# A nanobody against a Flavobacterium thioredoxin-domain protein

Our target is a thioredoxin domain-containing protein from Flavobacterium, possibly just one domain of it. The site we are looking at combines helical surfaces with a short, hydrophobic stretch of strand.

Here is the target: MKNLKLVVALFLVSFGAFAQTESKVYAVVTKADWCPTCKEHGTRVITEVLPLYKEPVVSILVYDVTDSETKKASSVALESLGIDKEITKRNVTGEIAFINAKTKKIISRISVAKSNEQIKKAFDQAIIKSKLN

And here is our starting binder, a nanobody: QVQLQESGGGLVQPGGSLRLSCSASGSISSFDLMGWYRQALGKQRELVANITSRGSTNYIDSVKGRFTISRDNAKNMVYLQMNSLKPEDTAVYFCNAIRLGGISNNAFGLYWGQGTQVTVSS

Every structure and binding effect you will meet is a computational prediction, with no laboratory measurement behind it. Positions run sequentially along each chain, without antibody numbering.

At the start, the binder's CDR3 loop lays I98 and L100 against target I46, and F108 against target L50, I60, L61 and V62. From the framework, binder Y37 hydrogen-bonds to the backbone of target T47, Q44 bonds to target K120, and W112 rests on target P51. Each variant is built on the best design so far and compared with it.

## The CDR3 loop

Were the binder to take on N to I at position 106, the predicted result would be essentially no change in binding. The asparagine only grazes target A77, and the isoleucine finds no steady partner. In this pose the added hydrophobic surface seems to go unused, so we keep the asparagine.

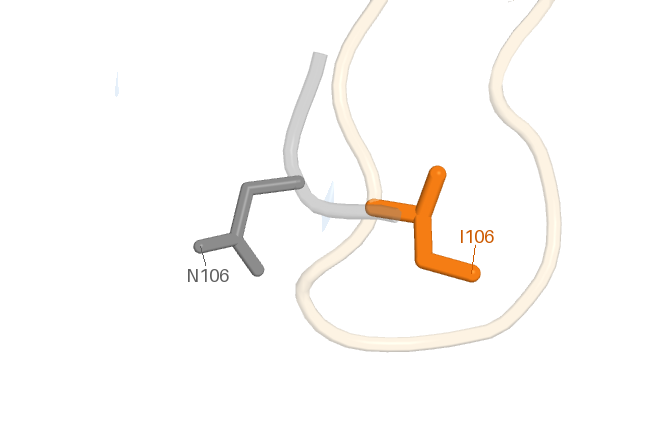
N to I at position 106, with the old binder overlaid on the new pose and no target residue near enough to draw; close-ups show old side chains gray, new ones orange and the target blue. Each close-up shows one of several predicted models, with close polar atoms joined by dashes; the description keeps to bonds found in a majority of the models.

When we model L to V at position 110, the complex is about as stable as before. Both side chains lean on target P51. The pose shifts, and binder N106 gains hydrogen bonds to the backbone of target V62 and S74, while binder F108 slips off V62. Those changes may cancel, and the leucine stays.

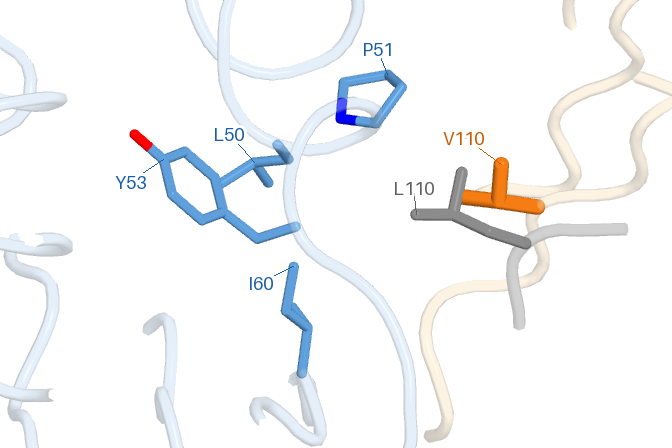
L to V at position 110, with target L50, P51, Y53 and I60.

So here's the deal with I to V at position 98, G to Y at 102 and L to P at 110: this variant is predicted to bind far worse. It has no reliable pose to inspect. Shortening I98 could weaken its hold on target I46, tyrosine adds bulk near target A73, and proline restricts the backbone beside target P51. We can't separate those possibilities.

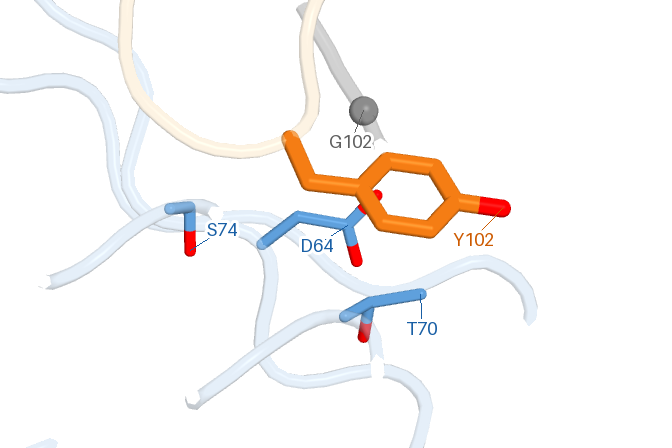
G to Y at position 102, overlaid on the earlier pose, with target D64, T70 and S74.

I to V at position 103, compared with the best design so far, produces roughly equivalent predicted binding. The isoleucine rests on target E69; in a shifted pose, the smaller valine just brushes target D67 and T70. That packing apparently matters little, and we still have our starting sequence.

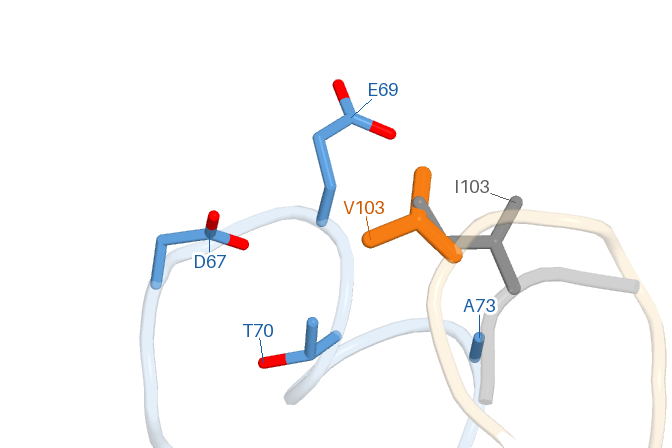
I to V at position 103, with target D67, E69, T70 and A73.

## Around target I46 and T47

Were the binder to take on N to D at position 50, in CDR2, we would expect a large loss of binding. The asparagine has only a glancing contact with target T47, and the variant yields no dependable pose. That contact can't explain the loss, though a negative charge may be costly in a partly enclosed spot.

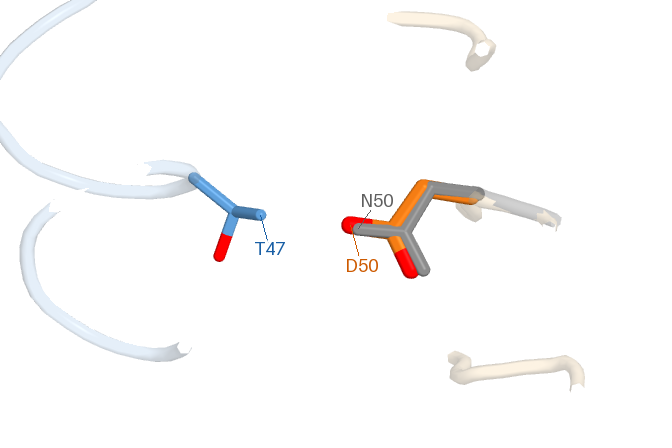
N to D at position 50, overlaid on the earlier pose, with target T47.

When we model N to L at position 50, L to Y at 100 and F to L at 108 together, the complex is destabilized. Again the placement is uncertain. Binder L100 normally sits on target I46, and F108 covers target L50 and the strand, so reshaping either could spoil the fit. Neither variant at position 50 goes forward.

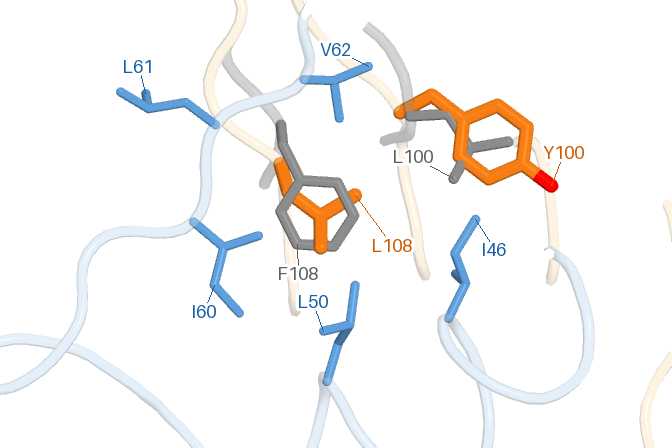
F to L at position 108 and L to Y at 100, with target I46, L50, I60, L61 and V62.

Here's the deal with L to F at position 33, in CDR1: it is predicted to bind far better. Leucine scarcely reaches target I46 and T47, whereas phenylalanine packs against both and against T43. The ring probably fills space that leucine leaves open.

The pose also shifts. Binder I98 reaches target T47, and binder N106 settles on target S74 and forms a backbone-to-backbone hydrogen bond with V62, although binder F108 loses its packing on V62. This becomes the best design so far.

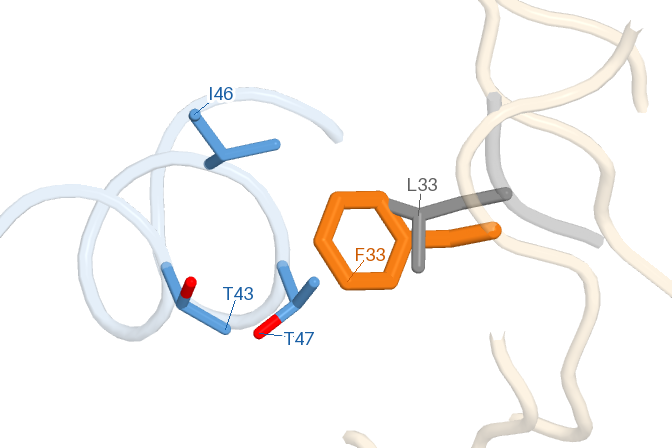
L to F at position 33, with target T43, I46 and T47.

## The contacts of binder positions 33 and 108

The combination of F to I at position 33, A to G at 107 and F to R at 108 produces far looser predicted binding, with no trustworthy pose. Binder A107 only skims the target strand, but F33 covers helical surface, and F108 lies on target I46, L50 and I60, with a backbone bond to I60. Removing both rings and bringing a charge to that greasy patch plausibly hurts.

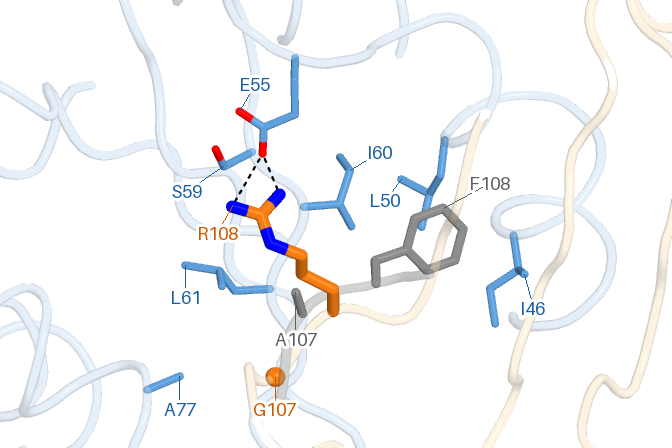
F to R at position 108 and A to G at 107, with target residues including I46, L50, I60 and L61.

Were the binder to take on F to Q at position 108 alone, the predicted result would be a large loss of binding. Glutamine holds no steady contact, the pose moves, and binder N106 lets go of target V62 and S74. Because this swap stands alone, we can infer that the ring helps anchor the loop in a way a polar amide cannot.

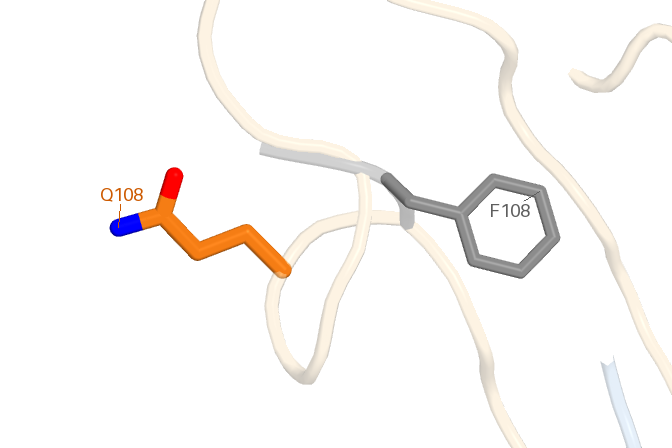
F to Q at position 108, with the old binder overlaid on the new pose and no target residue near enough to draw.

When we model F to L at position 33, M to V at 34 and G to P at 102, the complex is strongly destabilized. Positions 34 and 102 have no steady target contact before or after. Leucine at 33 merely grazes target T47, and binder I98 loses T47 too. Undoing the earlier gain is a likely cause, though the other swaps could disturb the loops.

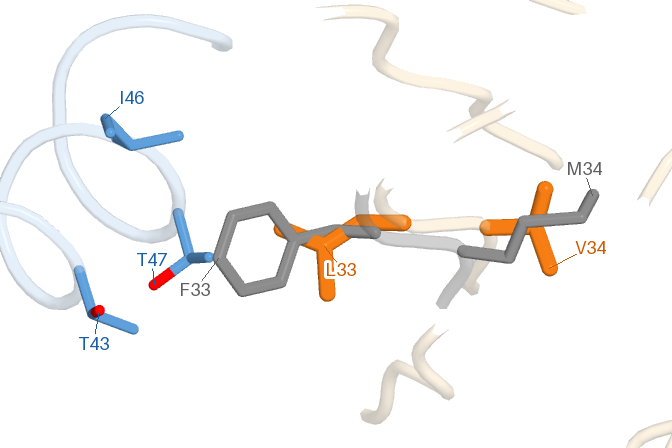
F to L at position 33 and M to V at 34, with target T43, I46 and T47.

So here's the deal with F to W at position 33: it is expected to bind far worse. Tryptophan keeps target I46 and reaches K31, but gives up T43 and T47. The binder shifts, and its N106 loses the backbone bond with target V62. The double ring seems too large for this spot, so we keep phenylalanine.

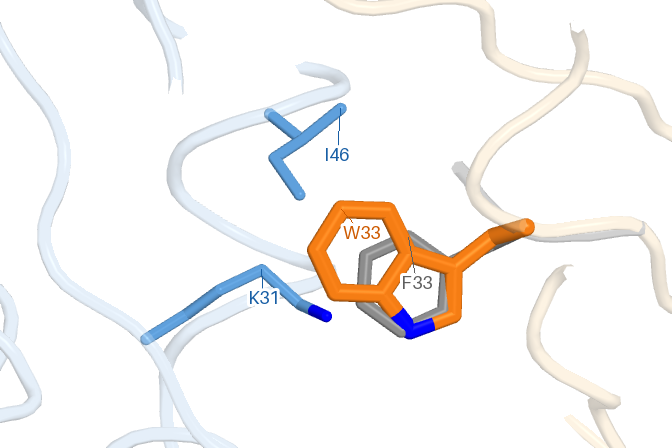
F to W at position 33, with the old binder overlaid on the new pose, beside target K31 and I46.

## Along the target's helices and strand

Together, I to G at position 98, G to A at 101 and L to I at 110 produce far looser predicted binding than the best design so far. No convincing pose emerges. Binder G101 has no steady contact to lose, and L110 rests on target P51. My main suspect is glycine at 98, which removes a side chain lying on target I46 and T47, but that swap isn't isolated.

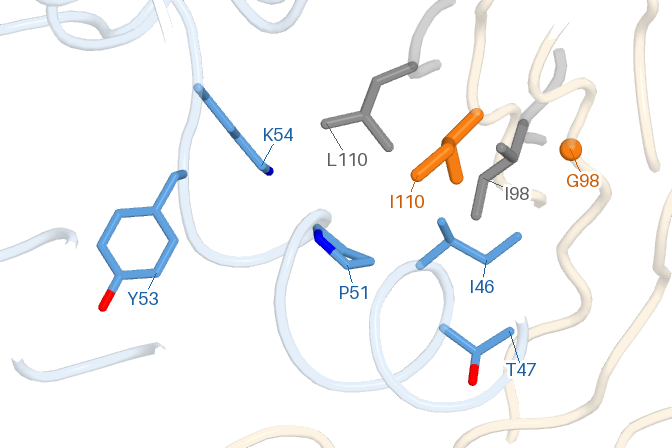
L to I at position 110 and I to G at 98, with target I46, T47, P51, Y53 and K54.

Were the binder to take on N to Q at position 50, N to V at 106 and L to R at 110, we would expect a large loss of binding. Here too the pose is unresolved. Valine lacks the amide of N106, which lies against target S74, and arginine brings charge to where leucine meets target P51. The change near target T47, at position 50, could also contribute.

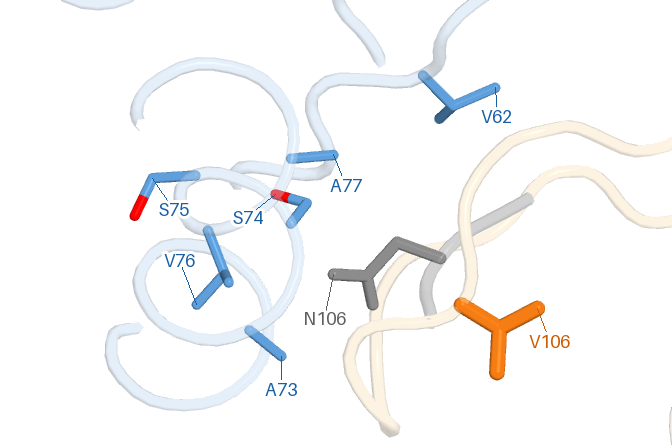
N to V at position 106, with target residues including V62, A73, S74 and A77.

When we model R to G at position 54, N to I at 106 and L to F at 110, the complex is greatly stabilized. Position 54 has no steady target contact either way. Binder I106 keeps the backbone bond with target V62 and nestles among L61, V62, S74, A77 and L78. Binder F110 extends beyond target P51 to L50 and I60, and F108 regains L61 and V62. Some framework packing on target P51 and L52 is lost.

All three swaps go forward, probably helped by fuller coverage of this hydrophobic surface, though none can claim the credit alone. Remember that I106 made no difference in the starting design, so its value may depend on its neighbors and the pose.

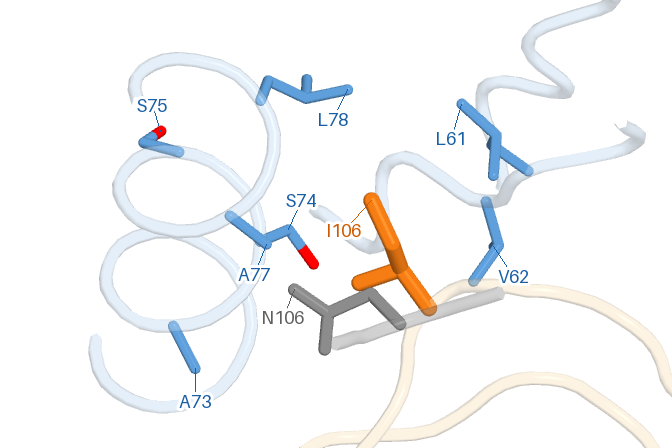
N to I at position 106, with target residues including L61, V62, S74, A77 and L78.

## CDR3 from position 98 to 110

Here's the deal with G to N at position 102: it is predicted to bind better. Both residues only brush target V62, so direct contact doesn't explain the gain. Binder I103 now packs against target A73, which suggests that replacing the flexible glycine helps settle the loop. We carry this swap forward.

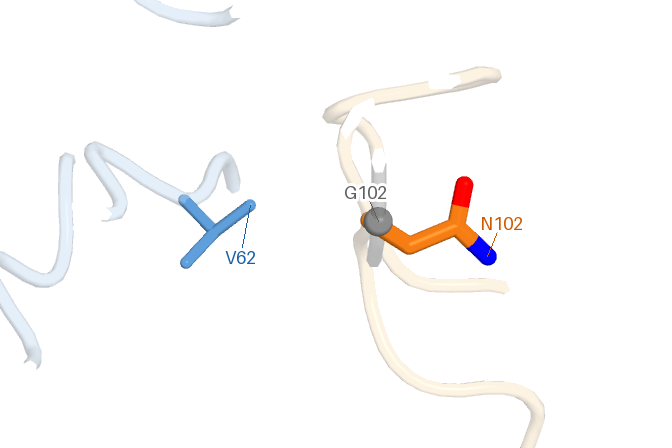
G to N at position 102, with target V62.

N to D at position 102, F to M at 108 and F to W at 110 together produce far looser predicted binding. Neither aspartate nor methionine holds a steady contact, and tryptophan keeps target L50 and P51 but misses I60. Binder I106 also loses its backbone bond with target V62. The loop seems to peel off the strand, consistent with a need for the ring at 108.

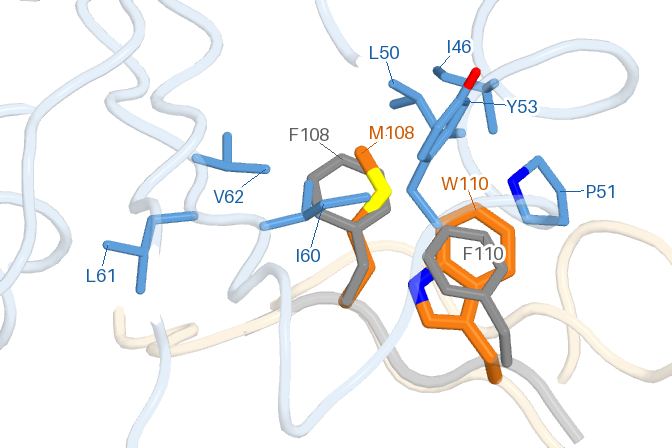
F to W at position 110 and F to M at 108, with target residues including L50, P51, I60, L61 and V62.

Were the binder to take on I to N at position 103, the predicted result would be little or no change in binding. Asparagine lies against target T70 and A73 just as isoleucine does. This position seems not to need a hydrophobic side chain, but with nothing gained, isoleucine stays.

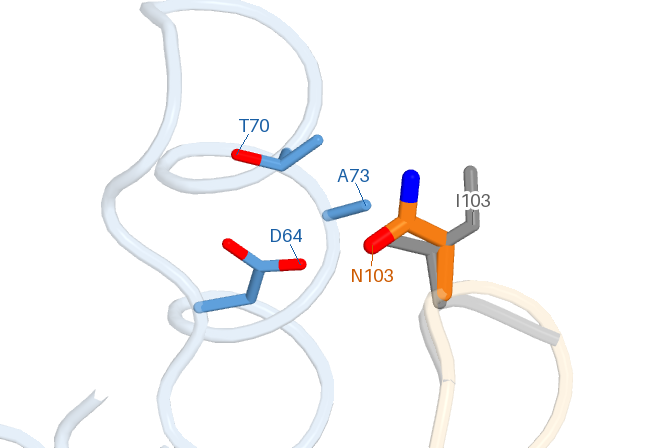
I to N at position 103, with target D64, T70 and A73.

When we model I to L at position 98, I to F at 106 and F to V at 110, the complex is strongly destabilized. Leucine keeps target I46 and T47 and adds P51. Phenylalanine at 106 retains the backbone bond but trades target L61, A77 and L78 for D64 and A73. Valine reaches only target P51, and binder F108 comes off target L61 and V62. Poorer hydrophobic coverage probably explains the loss, though we can't pin it on one swap.

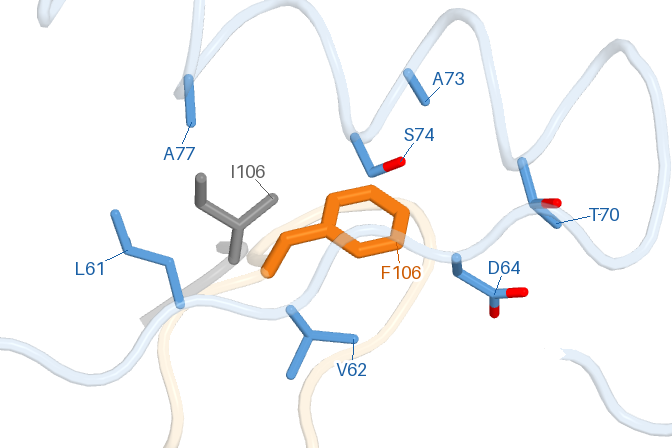
I to F at position 106, with target residues including L61, V62, D64, A73, S74 and A77.

## What this target wants

The best design overall carries F33, G54, N102, I106 and F110. It is predicted to bind far better than the start, with a confidently modeled interface.

Here is its sequence: QVQLQESGGGLVQPGGSLRLSCSASGSISSFDFMGWYRQALGKQRELVANITSGGSTNYIDSVKGRFTISRDNAKNMVYLQMNSLKPEDTAVYFCNAIRLGNISNIAFGFYWGQGTQVTVSS

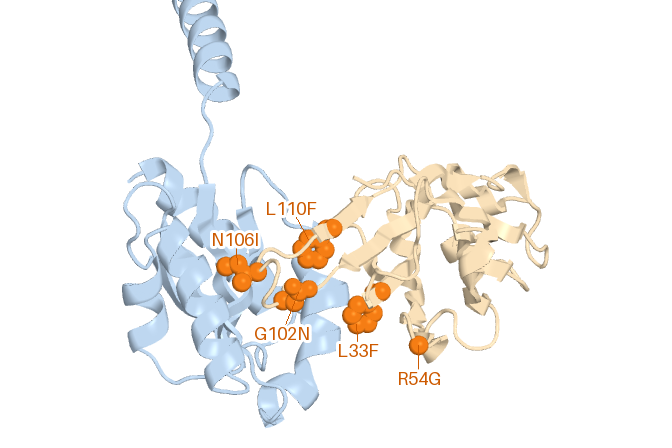
The whole final complex, with the target pale blue, the binder pale orange and side chains that differ from the start as orange spheres.

The predictions favor well-fitted hydrophobic side chains on two adjoining surfaces. On target T43, I46 and T47, they favor phenylalanine at binder position 33, with I98 and L100 alongside. Across target L50, P51 and the strand from I60 to V62, they favor phenylalanine at 108 and, as part of a combination, phenylalanine at 110 and isoleucine at 106, which reaches target A77 and L78.

Backbone hydrogen bonds from binder 106 and 108 hold the loop along that strand, while framework Y37, Q44 and W112 add bonds to target T47, K120 and P51. Asparagine is preferred to glycine at 102, and 103 tolerates valine or asparagine.

As for what to avoid, the clearest predicted penalties come from tryptophan at 33, glutamine at 108 and aspartate at 50. Shrinking I98 also looks risky, though we only see that alongside other swaps. In these models, the target favors side chains that fill its hydrophobic patches while leaving CDR3 seated on the strand.